A fairly open, greasy protein surface is hard to grip. Burying nonpolar side chains can drive association, but they fit together in many ways, so a binder needs matching shape and some polar contacts to settle on one pose. The site here, on a DUF3168 domain-containing protein from Micrococcales, combined hydrophobic strands with loops carrying proline, tryptophan and acidic residues. All structures and binding effects below were computed rather than measured, and may be mistaken.

Target: MTTGVGMYPSIGAATAAVKTAVHAAVISALAADPDGVEVAFGFVWPPPHLWDIVAVTSTRTTPGDGTVSPNRRRQMTVYQDLSVLSFRVTDDEQVVHDRAYAILAAIDEHLREDPTLDGAVLWVLSDDVASDGATTEEDAGQGRVCEIAVTYAAQIIVTR

Starting 63-residue minibinder: SIKNFKNMSEEEKKEVLREAFRENKGKSPEEIVLIAYQAMIAEGAQFTPLDFFKTFIKVLNEQ

Here is the predicted structure of the unmutated complex.
Amino acid sequence: MTTGVGMYPSIGAATAAVKTAVHAAVISALAADPDGVEVAFGFVWPPPHLWDIVAVTSTRTTPGDGTVSPNRRRQMTVYQDLSVLSFRVTDDEQVVHDRAYAILAAIDEHLREDPTLDGAVLWVLSDDVASDGATTEEDAGQGRVCEIAVTYAAQIIVTR
Amino acid sequence: SIKNFKNMSEEEKKEVLREAFRENKGKSPEEIVLIAYQAMIAEGAQFTPLDFFKTFIKVLNEQ
Repeated sequence: MTTGVGMYPSIGAATAAVKTAVHAAVISALAADPDGVEVAFGFVWPPPHLWDIVAVTSTRTTPGDGTVSPNRRRQMTVYQDLSVLSFRVTDDEQVVHDRAYAILAAIDEHLREDPTLDGAVLWVLSDDVASDGATTEEDAGQGRVCEIAVTYAAQIIVTR
Repeated sequence: SIKNFKNMSEEEKKEVLREAFRENKGKSPEEIVLIAYQAMIAEGAQFTPLDFFKTFIKVLNEQ
């Protein structure tokens, strides 16, 4: 029976479903991007557009901030990590910075418009955003990369 | 073999990408980065995009 929004028979089922739903949402969020963004399930697969990548990476599930609500069995939080990455052969770090953050903004906007991920979760919110901001440790010649590590927190119900 | 890219030392990683530059002399850095990335995937290499691009940048600046 799959009639409940964000309801799953196990932690494992919820964890797997959230990664799948976030991956689909990221694809939808970026479908209209004029330059194209490669959206990967995990850290692999080769894009024809290497310059800009979103990888839907690690997933982990913990109890939610609250305990069980009166109307729910076990509310739990699934944390989904993303890596948003832009690379260019350039000496201008702002180019990759601005591109990576524009991609993140498009993802965030899509999630605000569909916070249930088409019924896969109760709601999803951004939790953590971190970036080194630096491309290389030593050499500021050619080539810049910006990587944003992002975590989304999705609330779900485990029925057991 | 480049299957274990993520477990290589920094110098070993650089040598993998130096070979890509040697084999593709005359091509733009944009073309070389694509060729190298796709070769990594075709070989089933374990790597992260960030580690790959950081390494590529270091080798690019040796050229």

The binder's second helix lay against the target's Trp45, Pro47, Trp51 and Val89, while its third crossed Leu85, Phe87 and Val145. Each variant was built on the incumbent, the best design so far. Mutations always refer to the binder.

F53L improved predicted binding. In the third helix, Phe53 had touched the target's Ile53, Leu85, Phe87 and Val145. The smaller leucine kept Leu85 and Phe87 and reached the target's Leu50, while binder Lys54 lost its salt bridge to target Asp132. Leucine suits such oily surroundings, but these contacts did not explain the gain. This variant became the incumbent.

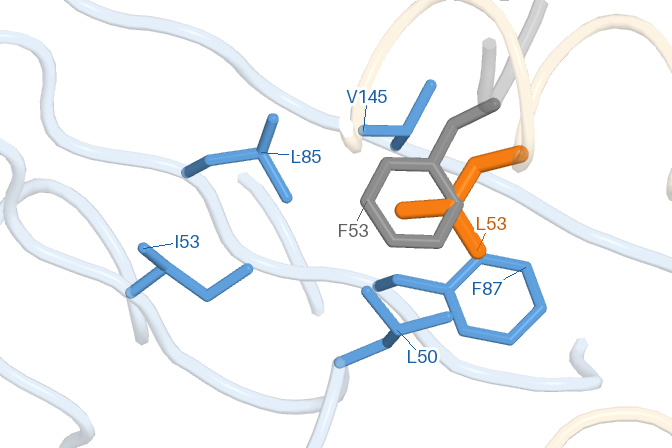
F53L, with the old side chain gray, the new one orange, and target Leu50, Ile53, Leu85, Phe87 and Val145 blue. In every panel, a dashed line is a polar contact in that particular model; the discussion ignores those that don't recur across predictions.

Q38M was predicted to bind far worse. Gln38, in the second helix, had only grazed target Pro48, and with methionine no reliable pose emerged. So faint a contact offered little explanation.

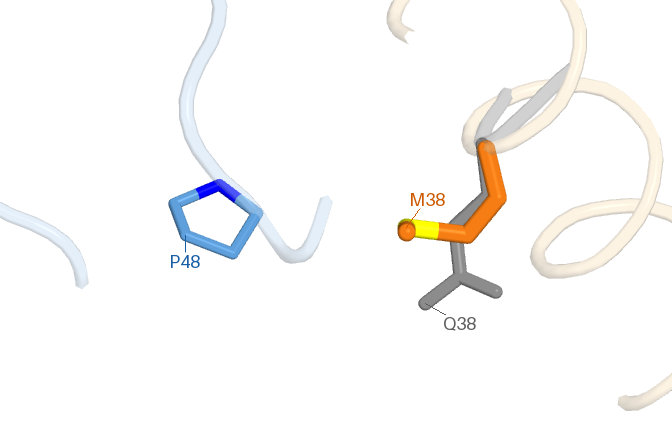
Q38M near target Pro48, overlaid on the earlier pose.

V33M+L34T+N61M sharply reduced predicted binding. Binder Val33 had nestled against target Trp51 and Phe87, Leu34 had skimmed Pro48 and His49, and Asn61 had hydrogen-bonded to the Gln142 backbone. Methionine could not supply that bond and may have crowded position 33, but the placement was too uncertain to assign blame.

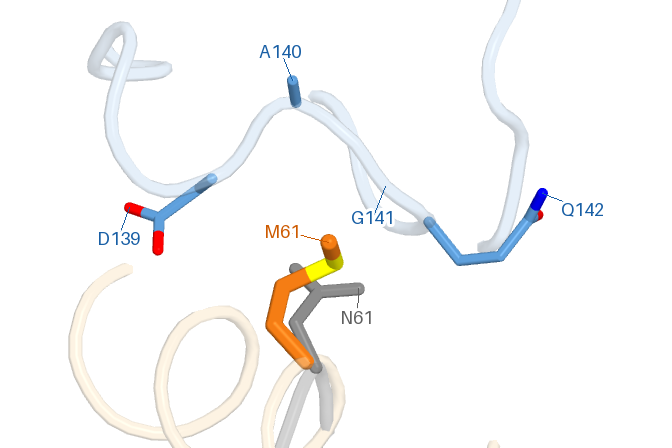
N61M near target Asp139, Gly141 and Gln142, overlaid on the earlier pose.

Y37Q+F52G+L53V was far inferior by the score. Binder Tyr37, Phe52 and Leu53 had all met the target's Leu50, with Tyr37 also covering Pro47 and Pro48. Every replacement shed nonpolar surface, and glycine tends to weaken helices, which together may explain why no convincing complex formed.

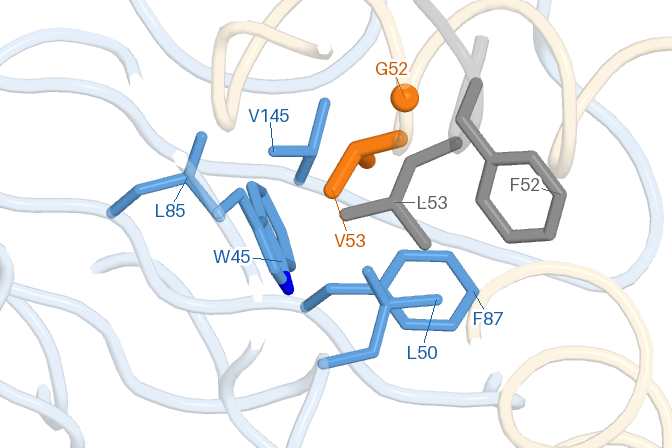
L53V and F52G with target Trp45, Leu50, Leu85, Phe87 and Val145.

K6E+L50M+K58E left predicted binding essentially unchanged. Binder Met50 kept leucine's contacts with target Val145 and Glu147 but lost Leu85. Both lysines had made little or no contact, which probably made their charge reversals tolerable. Binder Phe52 picked up target Trp51 and Asn61 bonded to the Gly141 backbone, yet the incumbent stayed.

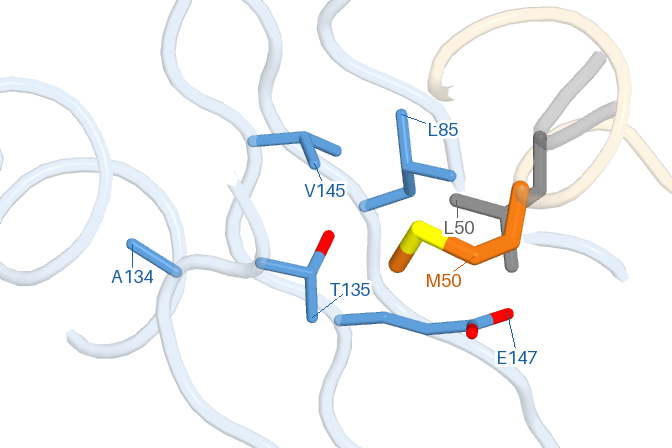
L50M with target Leu85, Val145 and Glu147.

With P49F, predicted binding was greatly reduced. Pro49, early in the third helix, had brushed the target's Leu50 and Ile53. A rigid phenyl ring may have fitted poorly there, though the model found no dependable pose to show it.

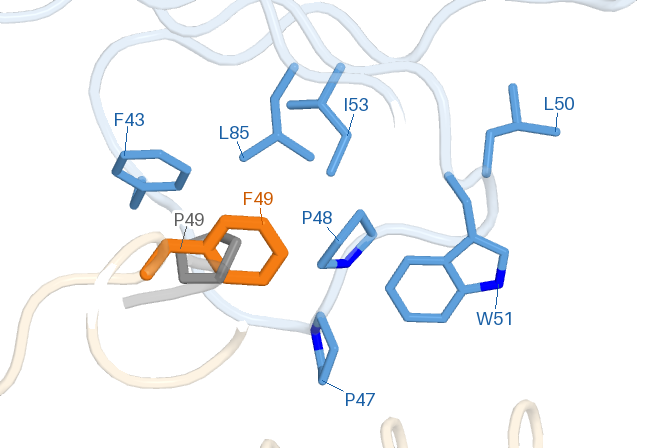
P49F with target Phe43, Leu50, Trp51, Ile53 and Leu85.

Y37K+P49I+N61Q was also predicted to bind much worse, and its position on the target was unresolved. It replaced the ring lying on target Pro47 and Pro48 with a charge, put a helix-disfavoring branched residue at 49, and lengthened the amide that had bonded to target Gln142. Any of these could have hurt.

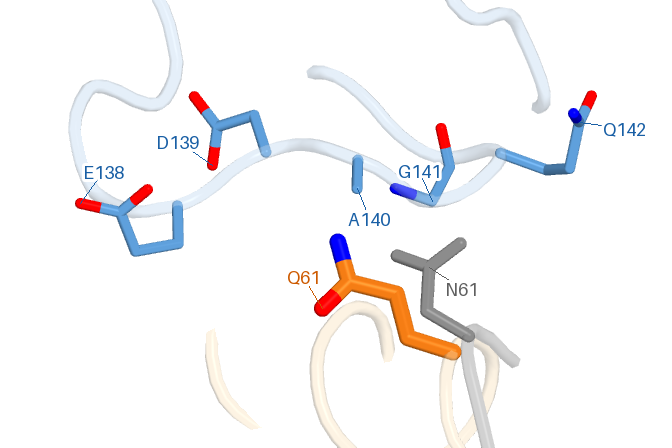
N61Q with target Asp139, Gly141 and Gln142.

N61H was inferior by the score. Near the binder's C-terminus, histidine preserved asparagine's contact with target Gly141 and its hydrogen bond to the Gln142 backbone, adding packing on Thr136 and Gln142. Binder Ile41 also gained target Trp45. The contacts left the decline unexplained.

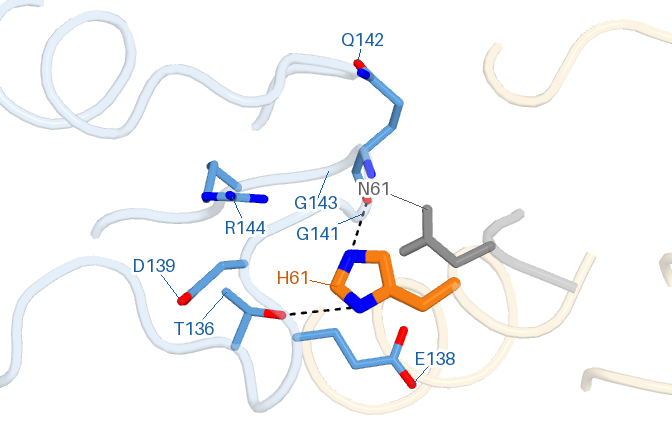
N61H with target Thr136, Gly141 and Gln142.

P49W reduced predicted binding. Tryptophan reached the target's Ile53 and Leu85 more fully than proline had, while binder Leu50 lost Leu85. Together with the phenylalanine result, this suggested that aromatic rings sat awkwardly here.

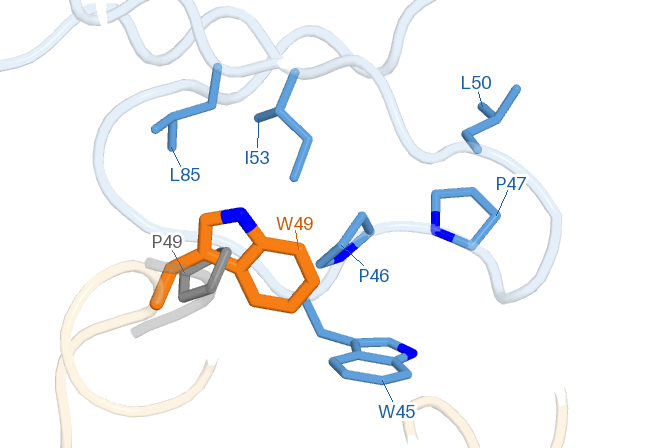
P49W with target Pro47, Leu50, Ile53 and Leu85.

P49L was predicted to bind better. Leucine packed against target Leu85, which binder Leu50 relinquished. Binder Leu34 gained target Pro48, and Tyr37 traded Pro47 for Phe43 and a hydrogen bond to the Val44 backbone. A moderately sized, helix-friendly side chain apparently suited this hydrophobic spot better than the rings had. Leu49 was carried forward alongside Leu53.

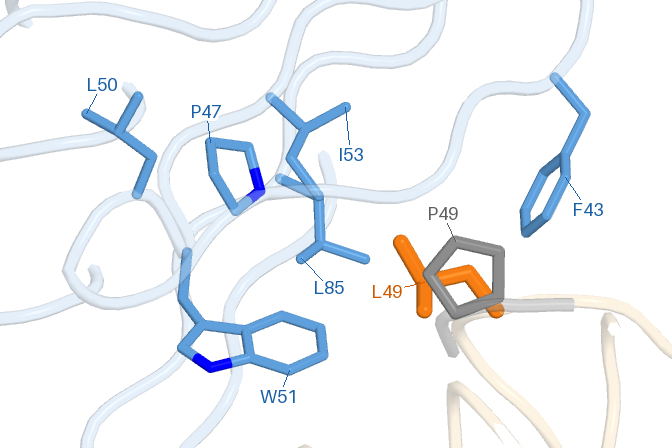
P49L with target Phe43, Leu50, Ile53 and Leu85.

E30D scored about level with the incumbent and was not kept. At the start of the second helix, the shorter acid still touched target Val89, although binder Tyr37 lost Phe43. Side-chain length seemed to matter little here.

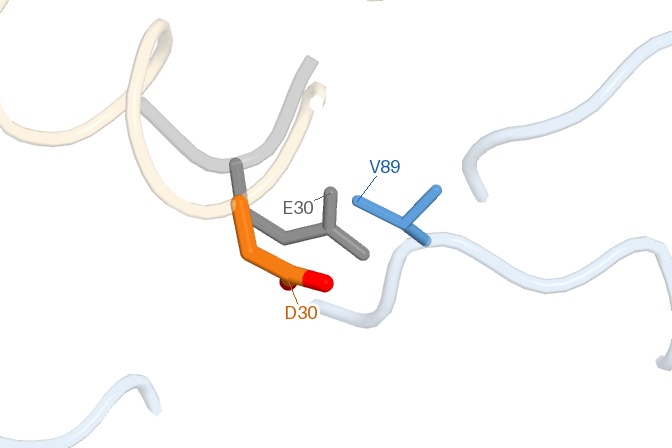
E30D beside target Val89.

For L34M+L50I+F56Y, predicted binding was much the same, so the incumbent remained. Binder Met34 extended from target Pro48 to His49 and Trp51, Ile50 kept Val145 and Glu147 but lost Asp132, and Tyr56 still met Phe87. Binder Tyr37 slipped off Phe43 and Trp45. These conservative swaps may have been individually neutral or may have offset one another.

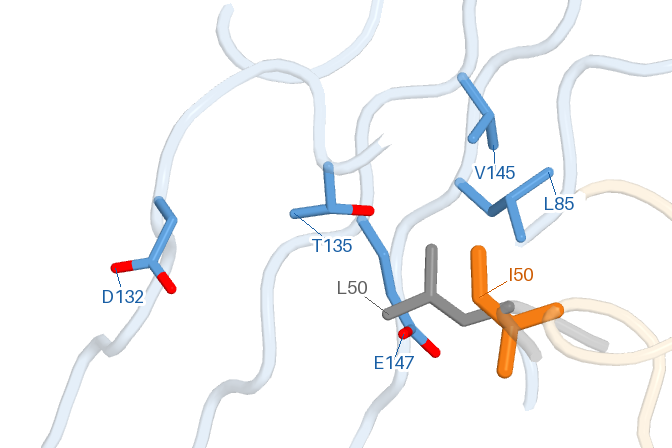
L50I with target Leu85, Asp132, Val145 and Glu147.

E30K was far inferior by the score, with no trustworthy pose. The old contact with target Val89 did not account for this. Since aspartate had been tolerated, charge was a plausible cause, perhaps because acids stabilize the start of a helix and lysine does not.

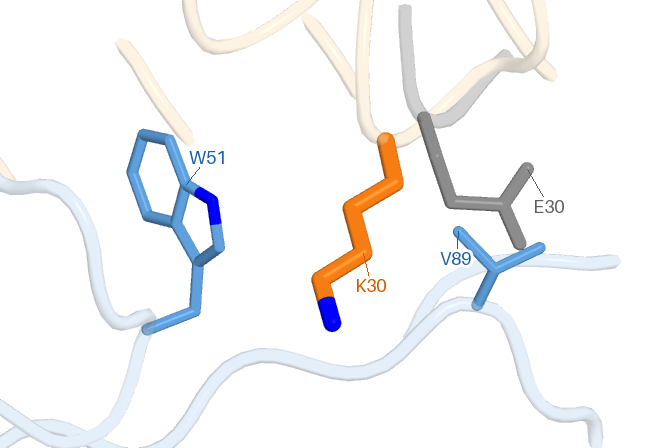
E30K with target Trp51 and Val89.

Y37M+I41M+N61T was predicted to bind worse. Binder Tyr37 had touched target Phe43, Trp45, Pro46 and Trp51 and bonded to the Val44 backbone, whereas methionine retained only Trp51. Thr61 lost the bond to target Gln142. Met41 added Pro47 to its Phe43 and Trp45 contacts, but this apparently could not make up for the losses.

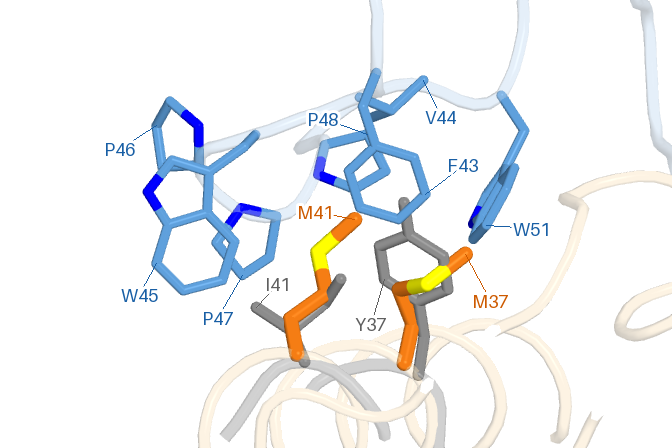
Y37M and I41M with target Phe43, Val44, Trp45, Pro47 and Trp51.

V33W+L50N+K54F cut predicted binding severely and gave no credible complex. It put a bulky ring where valine had fitted against target Trp51 and Phe87, placed a polar amide where leucine had covered Val145, and removed the salt bridge that binder Lys54 had by then regained with Asp132. Their separate costs were unknown.

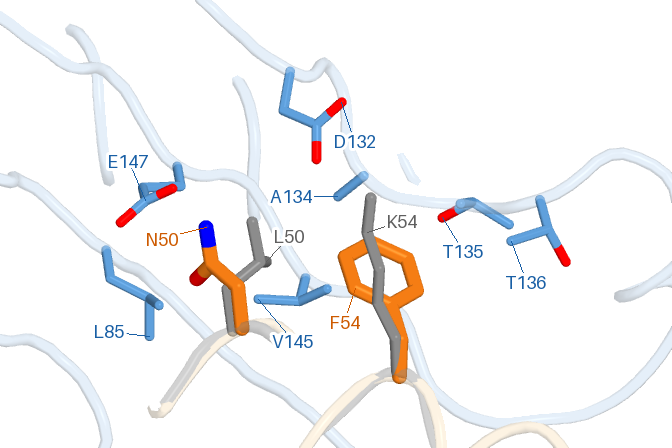
L50N and K54F near target Asp132, Val145 and Glu147, overlaid on the earlier pose.

L34R+Q38M+L53F was far superior by the score. Where Leu34 had touched target Pro48, arginine lay along Pro47, His49 and Trp51 and hydrogen-bonded to the Pro47 backbone, a natural use of its long stalk and polar tip. Residue 38 moved from target Trp45 to Pro47, and the restored Phe53 added Val145 to Trp51, Leu85 and Phe87. Binder Leu49 gained target Val44 and Ile53, while Tyr37 lost Phe43 and Trp45.

No mutation could take sole credit. Met38 had fared badly alone and Phe53 had earlier trailed leucine, so their value probably depended on their neighbors. All three entered the new incumbent.

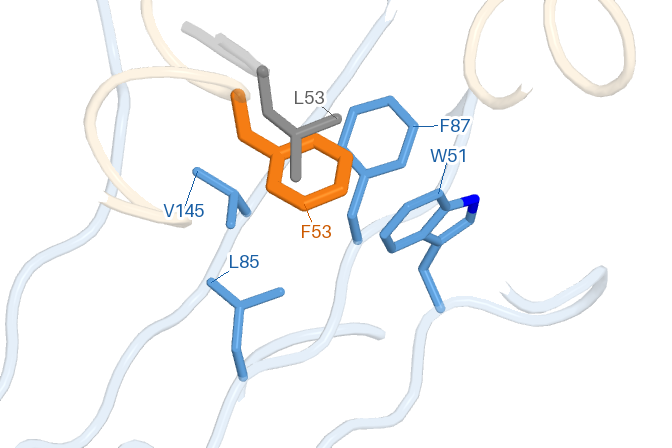
L53F with target Trp51, Leu85, Phe87 and Val145.

E30H+F56A+L60Y left predicted binding greatly reduced and the pose undetermined. It removed the acid beside target Val89, stripped away the ring that had met Phe87, and enlarged the residue against Gln142. Lost charge and lost aromatic packing were both plausible causes.

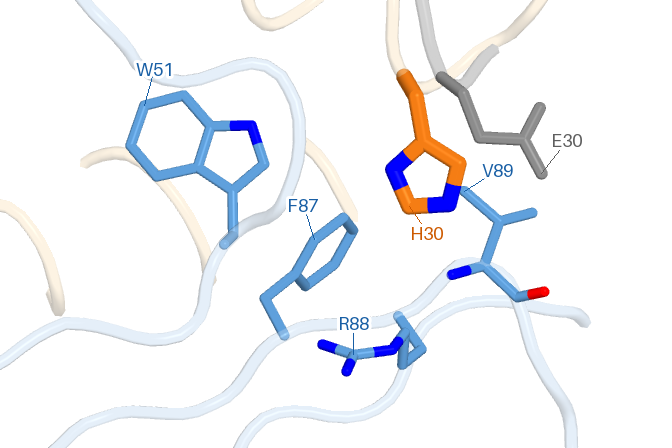
E30H near target Trp51, Phe87, Arg88 and Val89, overlaid on the earlier pose.

The best design was therefore the starting binder with L34R+Q38M+P49L, position 53 having returned to phenylalanine. It was predicted to bind far better than the start, with a confidently modelled interface.

Final sequence: SIKNFKNMSEEEKKEVLREAFRENKGKSPEEIVRIAYMAMIAEGAQFTLLDFFKTFIKVLNEQ

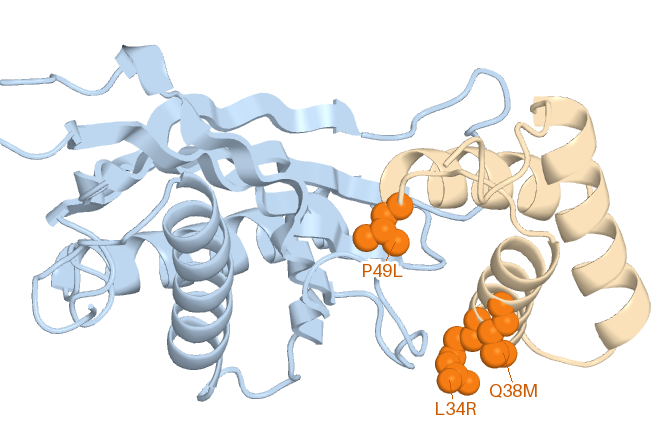
The final complex, with the target pale blue, the binder pale orange and side chains that differ from the start as orange spheres.

The predictions favored a nonpolar center over the target's Trp51, Leu85, Phe87 and Val145, supplied by binder Val33, Phe53, Phe56 and Ile57, with leucine or a similar side chain at 50. Leucine was the best residue tried at 49 and also served at 53. Along the target loop from Phe43 to Trp51, they favored Tyr37 and Ile41, with Arg34 and Met38 as part of a combined change. Polar contacts ringed this center: binder Arg34, Tyr37 and Asn61 bonded to the target backbone at Pro47, Val44 and Gln142, and Lys54 paired with Asp132.

The predictions also favored an acid at 30. They disfavored lysine there, aromatics at 49 and histidine at 61, and, on weaker evidence from combined mutations, enlarging Val33, replacing Tyr37 or stripping nonpolar surface from the third helix.